Scientist: The target is the helix-turn-helix DNA binding domain protein from unclassified Caudoviricetes.
Target: MKATLNGVEVEGTPEELATLIRTYSEPTAPQSVSSRLTPKQAEVYHALQQFSNGAHYSLVAEATGLEAGVVNSRLNDIVKSYSDKLIQRIGSGVFKVVG
Starting antibody, VH and VL: VH: QVQLPESGPRLVKPSETLSLTCSVSGESISSDYYSWTWIRQHPGKGLEWIGNINYDGFTLYSPSLKTRLTISIDTSKNQFYLRLNSATAADTAVYYCARDALDLSRYGYLGSSLDVWGQGTTVTVSS VL: DIVMTQSPLSLPVTPGEPASISCRSSQSLLVNKGYSALDWYLQKPGQSPQLLIYLASKRASGVPDRFSGSGSGTYFTLKISRVEAEDVGVYYCMQGLDGTLTFGQGTKVEIK

Predicted structure:
């Protein structure tokens, strides 16, 4: 069974791949500013984070199963609440995780 | 046929404000998929990005111009504007407006491209 | 700021000959799926710039197939397989990675 992890193709059993995904995909920034997000904010933040160069909020809505207007509202709230420190807006409806 | 004519005074006195209008025709300025951009070109020199604006008023500015620069938009007139305060002779240039097509795909944002340009307008800053 | 550096800055050519222009960025322009956020523009004499190539290698609508782009990350090349008289002008690379834009210095292509 094959999977891609951090841009590298890996191969193993389902259990081996699940372990690798958990090990290398787990967030490692405790006490970061992102840890102060509400559960609803964190949902859209982490979904956006999967797009290395950002995304339009409609794509984040697709990825989360949330309505597009809800996602757009939450992303803008994070931008404002953290003064662009966590999420920056880079165009019409386009957001990117800082860093 | 999308067109982006620039207009405004061709001669500006030093210390005054350089003001230009870009009139968007052939489509609505209100779009999530475009940003609206100002570029300039000094005599005999290359292209310099000034800044951009989206339809809800969000702007990004060149760091070198940021303290003197305001870009604004009026969606009811399908126009966006450039104001550059405290003009000097160094601001003499051809000014272009351009449409910034945001490359959006199922893979996320892949970057920006200026796919439509205005014809350009020459502004001279001189006594 | 991302610095874009072009070479050569002046390129005299004879019609029918190939031409090649390089562009280097001070930072990687890689985005997802192996694309790079790098454009090429042509400004013909007395005209506004026009988009030729986007995402390093994709031709814009109406651009002849004698124009091709290649490269990834920090180093890019524009090639013209057979230069025609209408191809004269100044060619610019541009990074479009993060909503801010930076142009190279330009490469002037002229006949002779």
């Amino acid at each position: 069974m094959k999977a891609t992890l951090n841009g590298v193709e890996v191969e193993g059993t389902p259990e081996e791949l699940a372990t690798l995904i958990r090990t290398y995909s787990e967030p490692t920034a405790p006490q970061s500013v992102s840890s102060r997000l509400t559960p609803k904010q964190a949902e859209v933040y982490h979904a956006l984070q999967q797009f290395s160069n950002g995304a339009h909020y409609s794509l984040v809505a697709e990825a989360t199963g949330l309505e597009a207007g809800v996602v757009n509202s939450r992303l803008n709230d994070i931008v404002k609440s953290y003064s662009d420190k966590l999420i920056q807006r880079i165009g019409s409806g386009v957001f990117k995780v800082v860093g | 046929q999308v067109q982006l004519p620039e207009s405004g005074p061709r001669l500006v006195k030093p210390s005054e404000t350089l003001s230009l209008t870009c009139s968007v025709s052939g489509e609505s300025i209100s779009s999530d998929y475009y940003s609206w951009t100002w570029i300039r070109q000094h005599p005999g020199k290359g292209l310099e990005w000034i800044g951009n604006i989206n339809y809800d008023g969000f702007t990004l500015y060149s760091p070198s111009l940021k303290t003197r620069l305001t870009i604004s938009i009026d969606t009811s007139k399908n126009q966006f504007y450039l104001r550059l305060n405290s003009a000097t002779a160094a601001d003499t240039a051809v000014y272009y407006c351009a449409r910034d097509a945001l490359d959006l795909s199922r893979y996320g944002y892949l970057g920006s491209s200026l796919d439509v340009w205005g014809q350009g307008t020459t502004v001279t800053v001189s006594s | 700021d991302i610095v874009m550096t072009q070479s050569p800055l002046s390129l005299p050519v004879t019609p029918g000959e190939p031409a090649s222009i390089s562009c280097r960025s001070s930072q990687s322009l890689l985005v997802n799926k192996g694309y790079s956020a790098l454009d090429w523009y042509l400004q013909k004499p007395g005209q506004s710039p026009q988009l030729l190539i986007y995402l390093a290698s994709k031709r814009a609508s109406g651009v002849p197939d004698r124009f091709s782009g290649s490269g990834s990350g920090t180093y890019f090349t524009l090639k013209i397989s057979r230069v025609e008289a209408e191809d004269v002008g100044v060619y610019y690379c541009m990074q479009g990675l993060d909503g801010t834009l930076t142009f190279g210095q330009g490469t002037k292509v002229e006949i002779k």
Every structure and every binding outcome we discuss comes from computer prediction, not from measurement. First variant: Y to N at position 34 in CDR-H1, Y to Q at 55 in CDR-H2 and G to I at 111 in CDR-H3, all VH. Is binding to the target worse or better with these three?

Colleague: Worse, by a large margin in the predictions. In the start, VH Y34 makes a backbone H-bond to target S92, Y55 lightly touches S92, and G111 sits near target N53. With the mutations, the model can't place the binder with confidence, so there are no new contacts to compare. Bulky isoleucine may crowd N53, but no single mutation can be blamed. The start remains the running best.

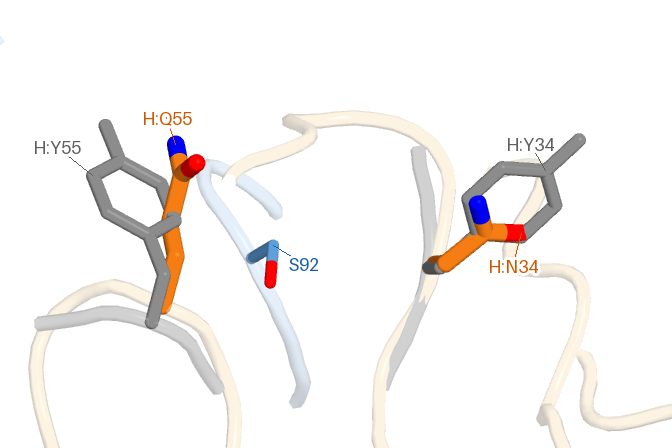
Gray shows the old side chains, orange the new ones and blue the target, here S92, for Y to N at VH 34 and Y to Q at VH 55, laid onto the earlier pose. Each close-up shows one of several predicted models, with close polar atoms joined by dashes; the text goes by what most predictions agree on, which may be fewer bonds.

Scientist: Next, one mutation in CDR-H3: R to T at VH position 106. After it, how well does this binder bind?

Colleague: Probably about as well as before. R106 only grazes target F51 and L59, while T106 packs against target M1. Elsewhere, the side chain of VH S35 gains an H-bond to the backbone of S92. My inference is that the arginine's light touches add little here. The variant isn't carried forward.

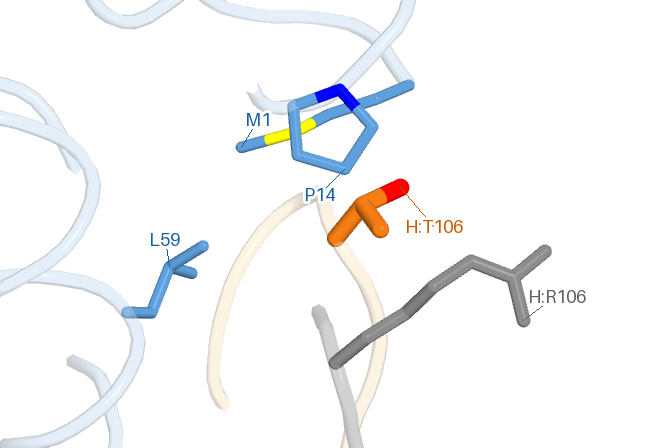
R to T at VH 106, with target M1, P14 and L59.

Scientist: Staying in CDR-H3, Y to D at VH position 107. Gain, loss or no change?

Colleague: Loss, and a large one by prediction. Y107 has just a slight contact with target F51, and the variant yields no pose the model trusts. So small a contact can't explain so big a drop. A negative charge near greasy F51 may be unwelcome. The start stays in place.

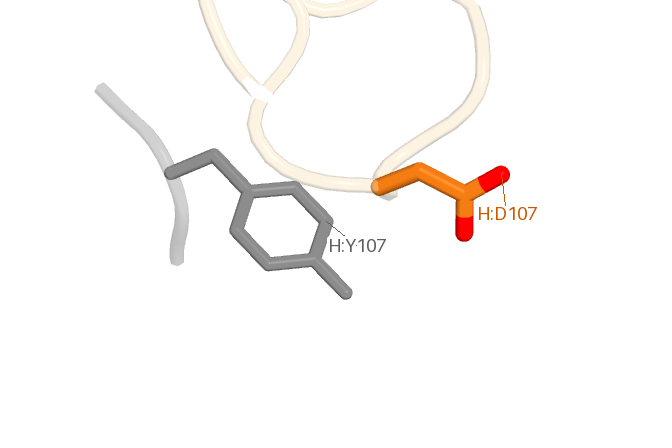
Y to D at VH 107, laid onto the earlier pose, with no target residue close enough to be drawn.

Scientist: I would like to ask, if you don't mind, whether S to E at VH 31 in CDR-H1, together with Y to D at VH 109 in CDR-H3, is bad news for the binding.

Colleague: Yes, it's bad news: far weaker binding is predicted. S31 makes a backbone H-bond to S92. Y109 does more: its backbone bonds to N53 and G54, and its side chain packs on N53, I90 and V94. None of this survives in a reliable model. Charged aspartate is probably a poor substitute for an aromatic ring against I90 and V94, though the pair was tested together. The running best is unchanged.

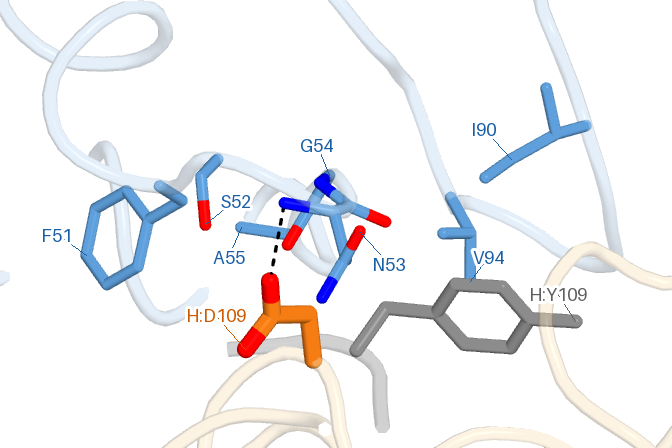
Y to D at VH 109, with target F51, S52, N53, G54, A55, I90 and V94.

Scientist: Now D to H at VH 32 in CDR-H1, with Y to G at VH 107. Is binding worse or better?

Colleague: Better, according to the predictions. D32 uses its side chain to H-bond with target H56 and Y57. H32 keeps a side-chain bond to Y57, and its backbone now bonds to H56 and S92. G107 still only brushes F51, and L59 too. The side chain of S35 also gains its bond to the S92 backbone. The richer H-bonding around H56 and S92 may help, but the two mutations aren't separated. This variant becomes the running best, carrying H32 and G107.

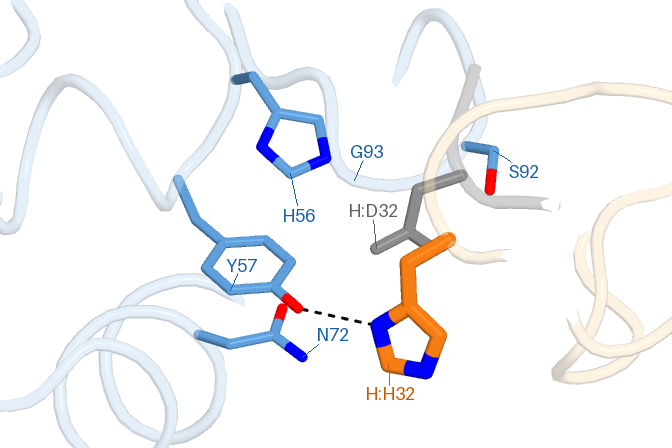
D to H at VH 32, with target H56, Y57, N72, S92 and G93.

Scientist: On that background, Y to E at VH 33 in CDR-H1, D to E at VH 56 in CDR-H2, and D to P at VL 98 in CDR-L3. How well does this variant bind?

Colleague: Probably far less well than before. Y33 packs on H56, VH D56 forms a salt bridge with R89, and VL D98 forms one with K96. Afterwards the model has no dependable placement. Glutamate at 33 lacks the aromatic ring that rests on H56, which may be part of the trouble; the three can't be told apart. The running best keeps its place.

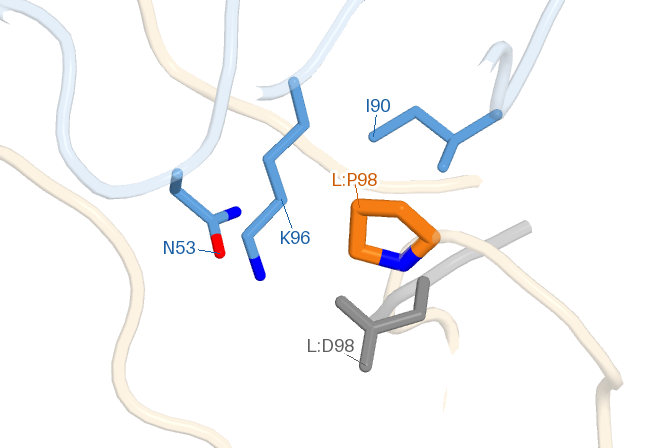
D to P at VL 98, laid onto the earlier pose, with target N53, I90 and K96.

Scientist: Three more in VH: Y to N at 33, N to L at 54 in CDR-H2, and L to I at 104 in CDR-H3. Gain, loss or no change?

Colleague: Loss, predicted to be large. Y33 and L104 both pack on H56, while the side chain of N54 H-bonds to the backbone of G91 and S92. The predicted complex becomes too uncertain to read. Leucine can't make side-chain H-bonds, so position 54 is a likely contributor, not a proven one. Nothing is carried forward.

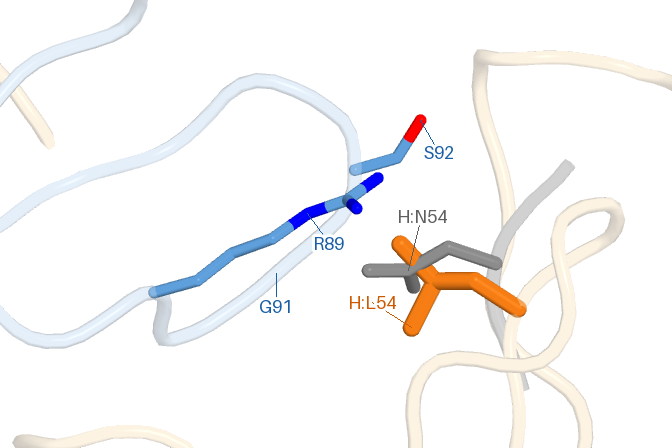
N to L at VH 54, with target R89, G91 and S92.

Scientist: I'd also ask whether Y to W at VH 55, along with Y to M at VH 109, is bad news for binding.

Colleague: Yes, bad news, with a steep predicted drop. Y55 lies close to N72, S92 and G93. Y109 packs on I90 and V94 and bonds through its backbone to N53 and G54. No trustworthy pose remains. Methionine is still hydrophobic but not aromatic, so the lost ring may matter, although tryptophan at 55 could share the blame. The running best stands.

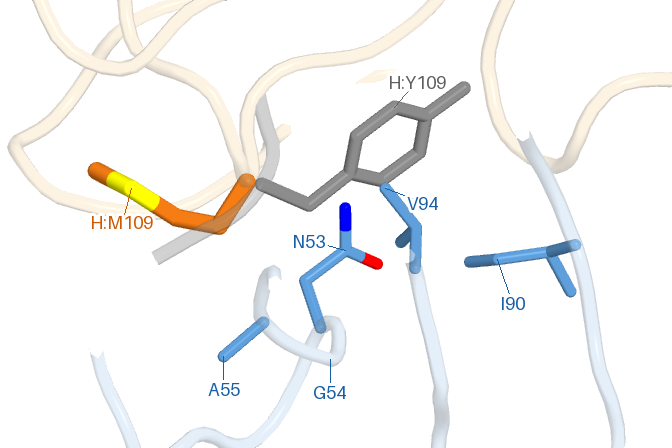
Y to M at VH 109, laid onto the earlier pose, with target N53, G54, A55, I90 and V94.

Scientist: A single mutation: G to S at VH position 108 in CDR-H3. Worse or better?

Colleague: Worse, and far worse by prediction. G108 sits lightly against F51, G54, A55 and L59, and with serine the binder's position can't be settled. Since this is the only mutation, the effect belongs to it. Even a small side chain may be too much in that spot. Glycine stays.

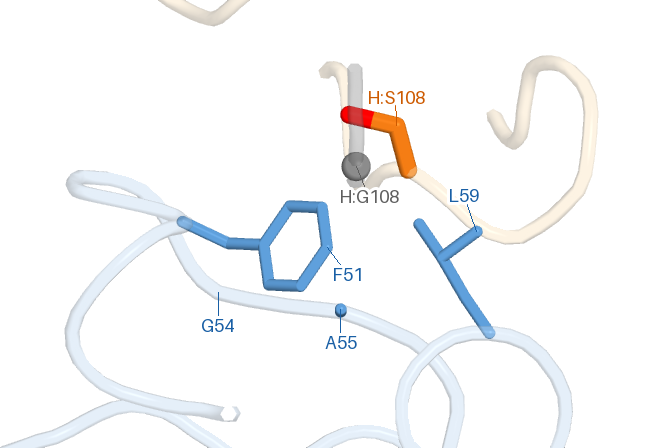
G to S at VH 108, with target F51, G54, A55 and L59.

Scientist: Back to CDR-H2, with N to D at VH position 54 alone. How well does the binder bind now?

Colleague: Probably far better than before. N54 H-bonds through its side chain to the backbone of G91 and S92, and packs on S92. D54 keeps the bond to S92 and the packing, gives up the one to G91, and gains a salt bridge with R89. The new pairing of opposite charges is the likely reason. D54 joins H32 and G107 in the running best.

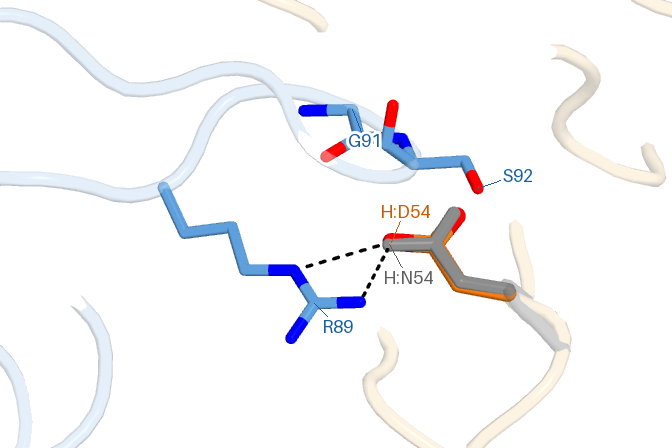
N to D at VH 54, with the old binder laid onto the new pose and target R89, G91 and S92 drawn.

Scientist: With D54 in place, F to L at VH 58 in CDR-H2 and L to Y at VH 104. Gain, loss or no change?

Colleague: Loss, again a large predicted one. F58 packs on R89 and L104 on H56; the variant gives no firm pose to compare. Leucine at 58 lacks the aromatic face that phenylalanine offers R89, which may hurt, but the two changes came together. The running best doesn't move.

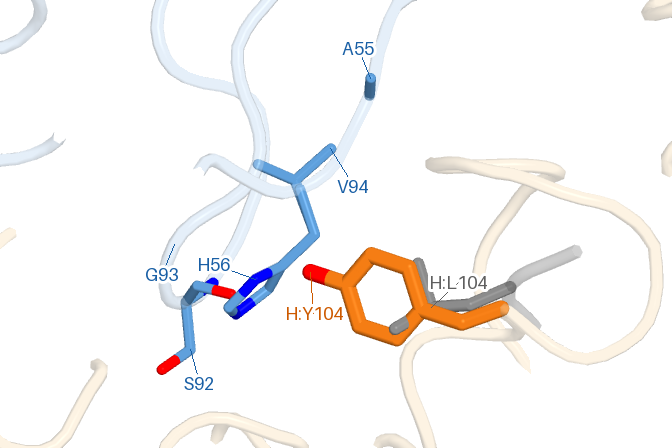
L to Y at VH 104, laid onto the earlier pose, with target A55, H56, S92, G93 and V94.

Scientist: Would L to S at VH 102, L to E at VH 104 and G to Y at VH 108, all in CDR-H3, be bad news?

Colleague: Yes, they would: binding is predicted to be far weaker. This time the contacts can be read. L102 loses its packing on G91 and S92, and E104 hardly meets H56. Y108 does pack on F51 and L59, and VL N32 gains contacts with N53 and G54. Yet D54 loses its bond to the S92 backbone, and VL V31 its packing on N53. Polar serine and charged glutamate probably can't replace the leucines' hydrophobic packing. The variant is dropped.

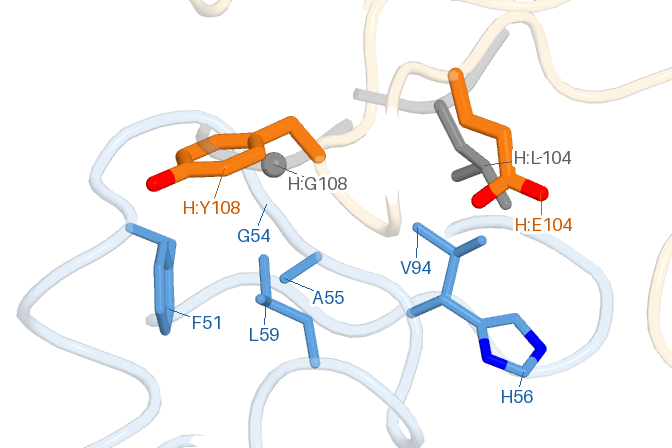
G to Y at VH 108 and L to E at VH 104, with target F51, G54, A55, H56, L59 and V94.

Scientist: Now H to S at VH position 32 alone. Is binding worse or better?

Colleague: Worse, by a wide predicted margin. The backbone H-bonds from position 32 to H56 and S92 persist, but the side-chain bond to Y57 disappears. Serine is probably too short to replace histidine there. H32 stays in the running best.

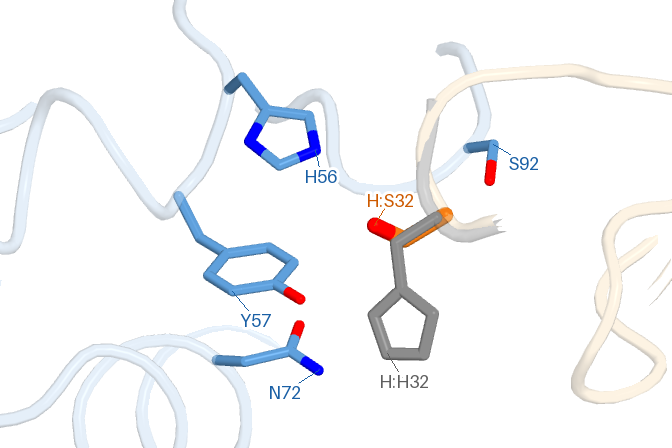
H to S at VH 32, with target H56, Y57, N72 and S92.

Scientist: Then H to D at VH 32, D to Q at VH 54 and D to L at VH 103 in CDR-H3. How well does that variant bind?

Colleague: Probably far less well than before. D32 keeps only faint contact with H56, Y57 and S92. Q54 still H-bonds to R89 and the S92 backbone, but its salt bridge is gone. Position 103 has no steady contact either way. Y55 also loses an H-bond to N72, and VL D98 its salt bridge with K96. Neutral glutamine can't match aspartate's charge against R89, a plausible part of the loss. The running best is kept.

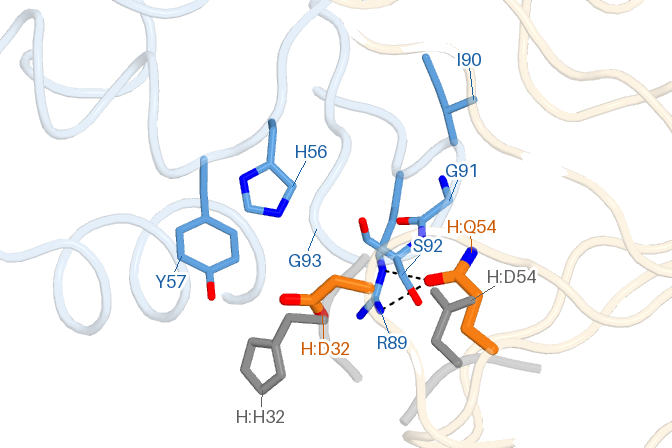
D to Q at VH 54 and H to D at VH 32, with target H56, Y57, R89, I90, G91, S92 and G93.

Scientist: On the light chain, G to R at VL position 99 in CDR-L3. Gain, loss or no change?

Colleague: Loss, and a large one in the predictions. G99 barely reaches I90, and with arginine the model finds no convincing pose. Arginine brings bulk and positive charge close to I90, next to the already positive R89, which may be why. G99 stays.

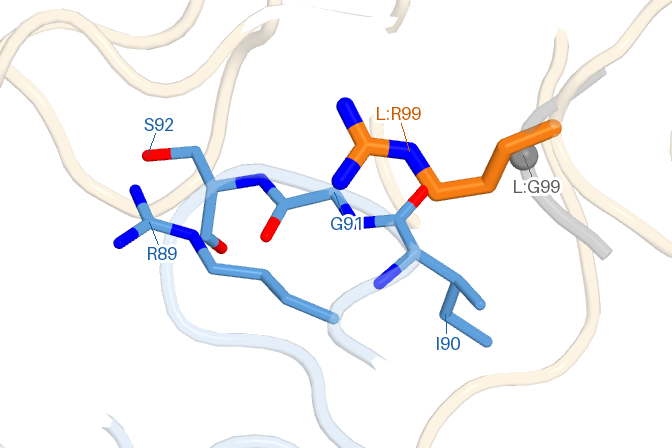
G to R at VL 99, laid onto the earlier pose, with target R89, I90, G91 and S92.

Scientist: Three in CDR-H3: D to A at VH 100, A to R at VH 101 and G to S at VH 107. Is this bad news?

Colleague: No, it's good news: better binding is predicted. Positions 100 and 101 have no steady target contact before or after, and S107 only skims F51. Elsewhere, L102 adds packing on V94, and VL N32 gains H-bonds to S52 and N53, while VL D98 loses its salt bridge with K96. The contacts don't show which mutation helps. All three enter the running best.

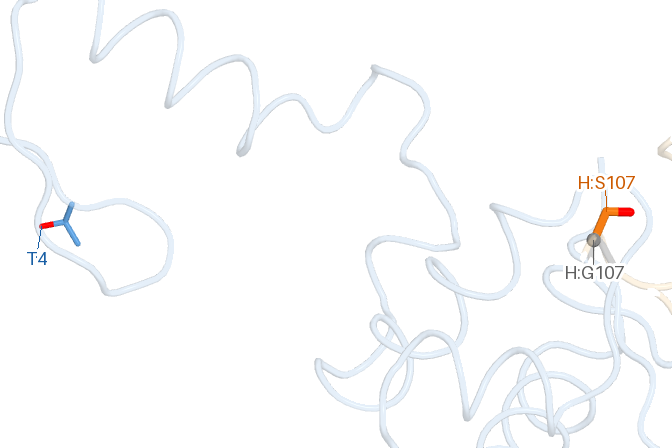
G to S at VH 107, with target T4.

Scientist: And G to M at VH position 108, on that background. Worse or better?

Colleague: Worse, plainly so in the predictions. M108 packs on L59, and S107 gains H-bonds to H56 and S58 plus packing on L59. In exchange, H32 loses its bonds to H56 and Y57, and Y33 its packing on H56. The larger side chain may shift the loop at the expense of CDR-H1. The running best is unchanged.

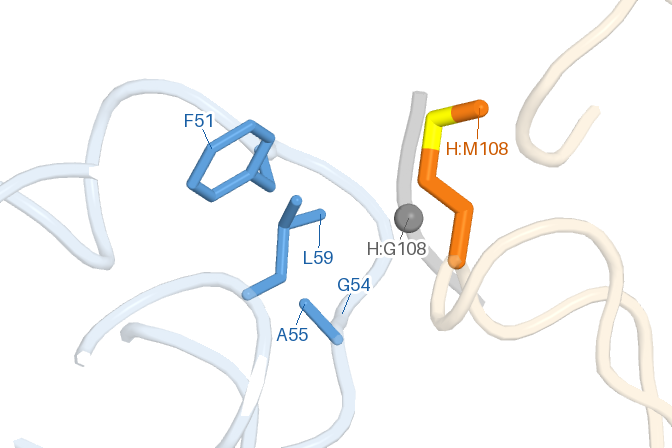
G to M at VH 108, with target F51, G54, A55 and L59.

Scientist: So which design finishes on top?

Colleague: The one with H32, D54, A100, R101 and S107 in VH, predicted to bind far better than the start.
Final design, VH and VL: VH: QVQLPESGPRLVKPSETLSLTCSVSGESISSHYYSWTWIRQHPGKGLEWIGNIDYDGFTLYSPSLKTRLTISIDTSKNQFYLRLNSATAADTAVYYCARARLDLSRSGYLGSSLDVWGQGTTVTVSS VL: DIVMTQSPLSLPVTPGEPASISCRSSQSLLVNKGYSALDWYLQKPGQSPQLLIYLASKRASGVPDRFSGSGSGTYFTLKISRVEAEDVGVYYCMQGLDGTLTFGQGTKVEIK

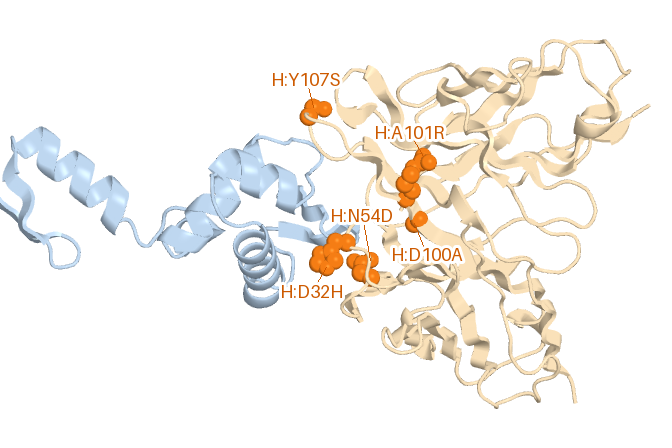
The whole final complex, with the target pale blue, the binder pale orange and the side chains that differ from the start as orange spheres.

Scientist: What does this target want from a binder?

Colleague: The predictions favor negative charge in CDR-H2 facing R89. Aspartate at VH 54 has the clearest support, since it was tested alone; D56 makes a second salt bridge, and its swap to glutamate failed only in company. In CDR-H1, histidine at VH 32 suits H56 and Y57, and serine there is clearly worse.

Hydrophobic and aromatic side chains do the packing: Y33 and L104 on H56, F58 on R89, L102 on G91, S92 and V94, and Y109 on G54, I90 and V94. Keeping them is the safer choice, though their replacements were always tested in groups.

Glycine is favored at VH 108, where serine and methionine each do worse alone, and at VL 99, where arginine does. At VH 107, avoid aspartate; glycine and serine both appear in improved variants. VH 106 tolerates threonine.

So: acids toward R89, histidine near Y57, greasy or aromatic packing around H56, I90 and V94, and no added bulk at the two tight glycines.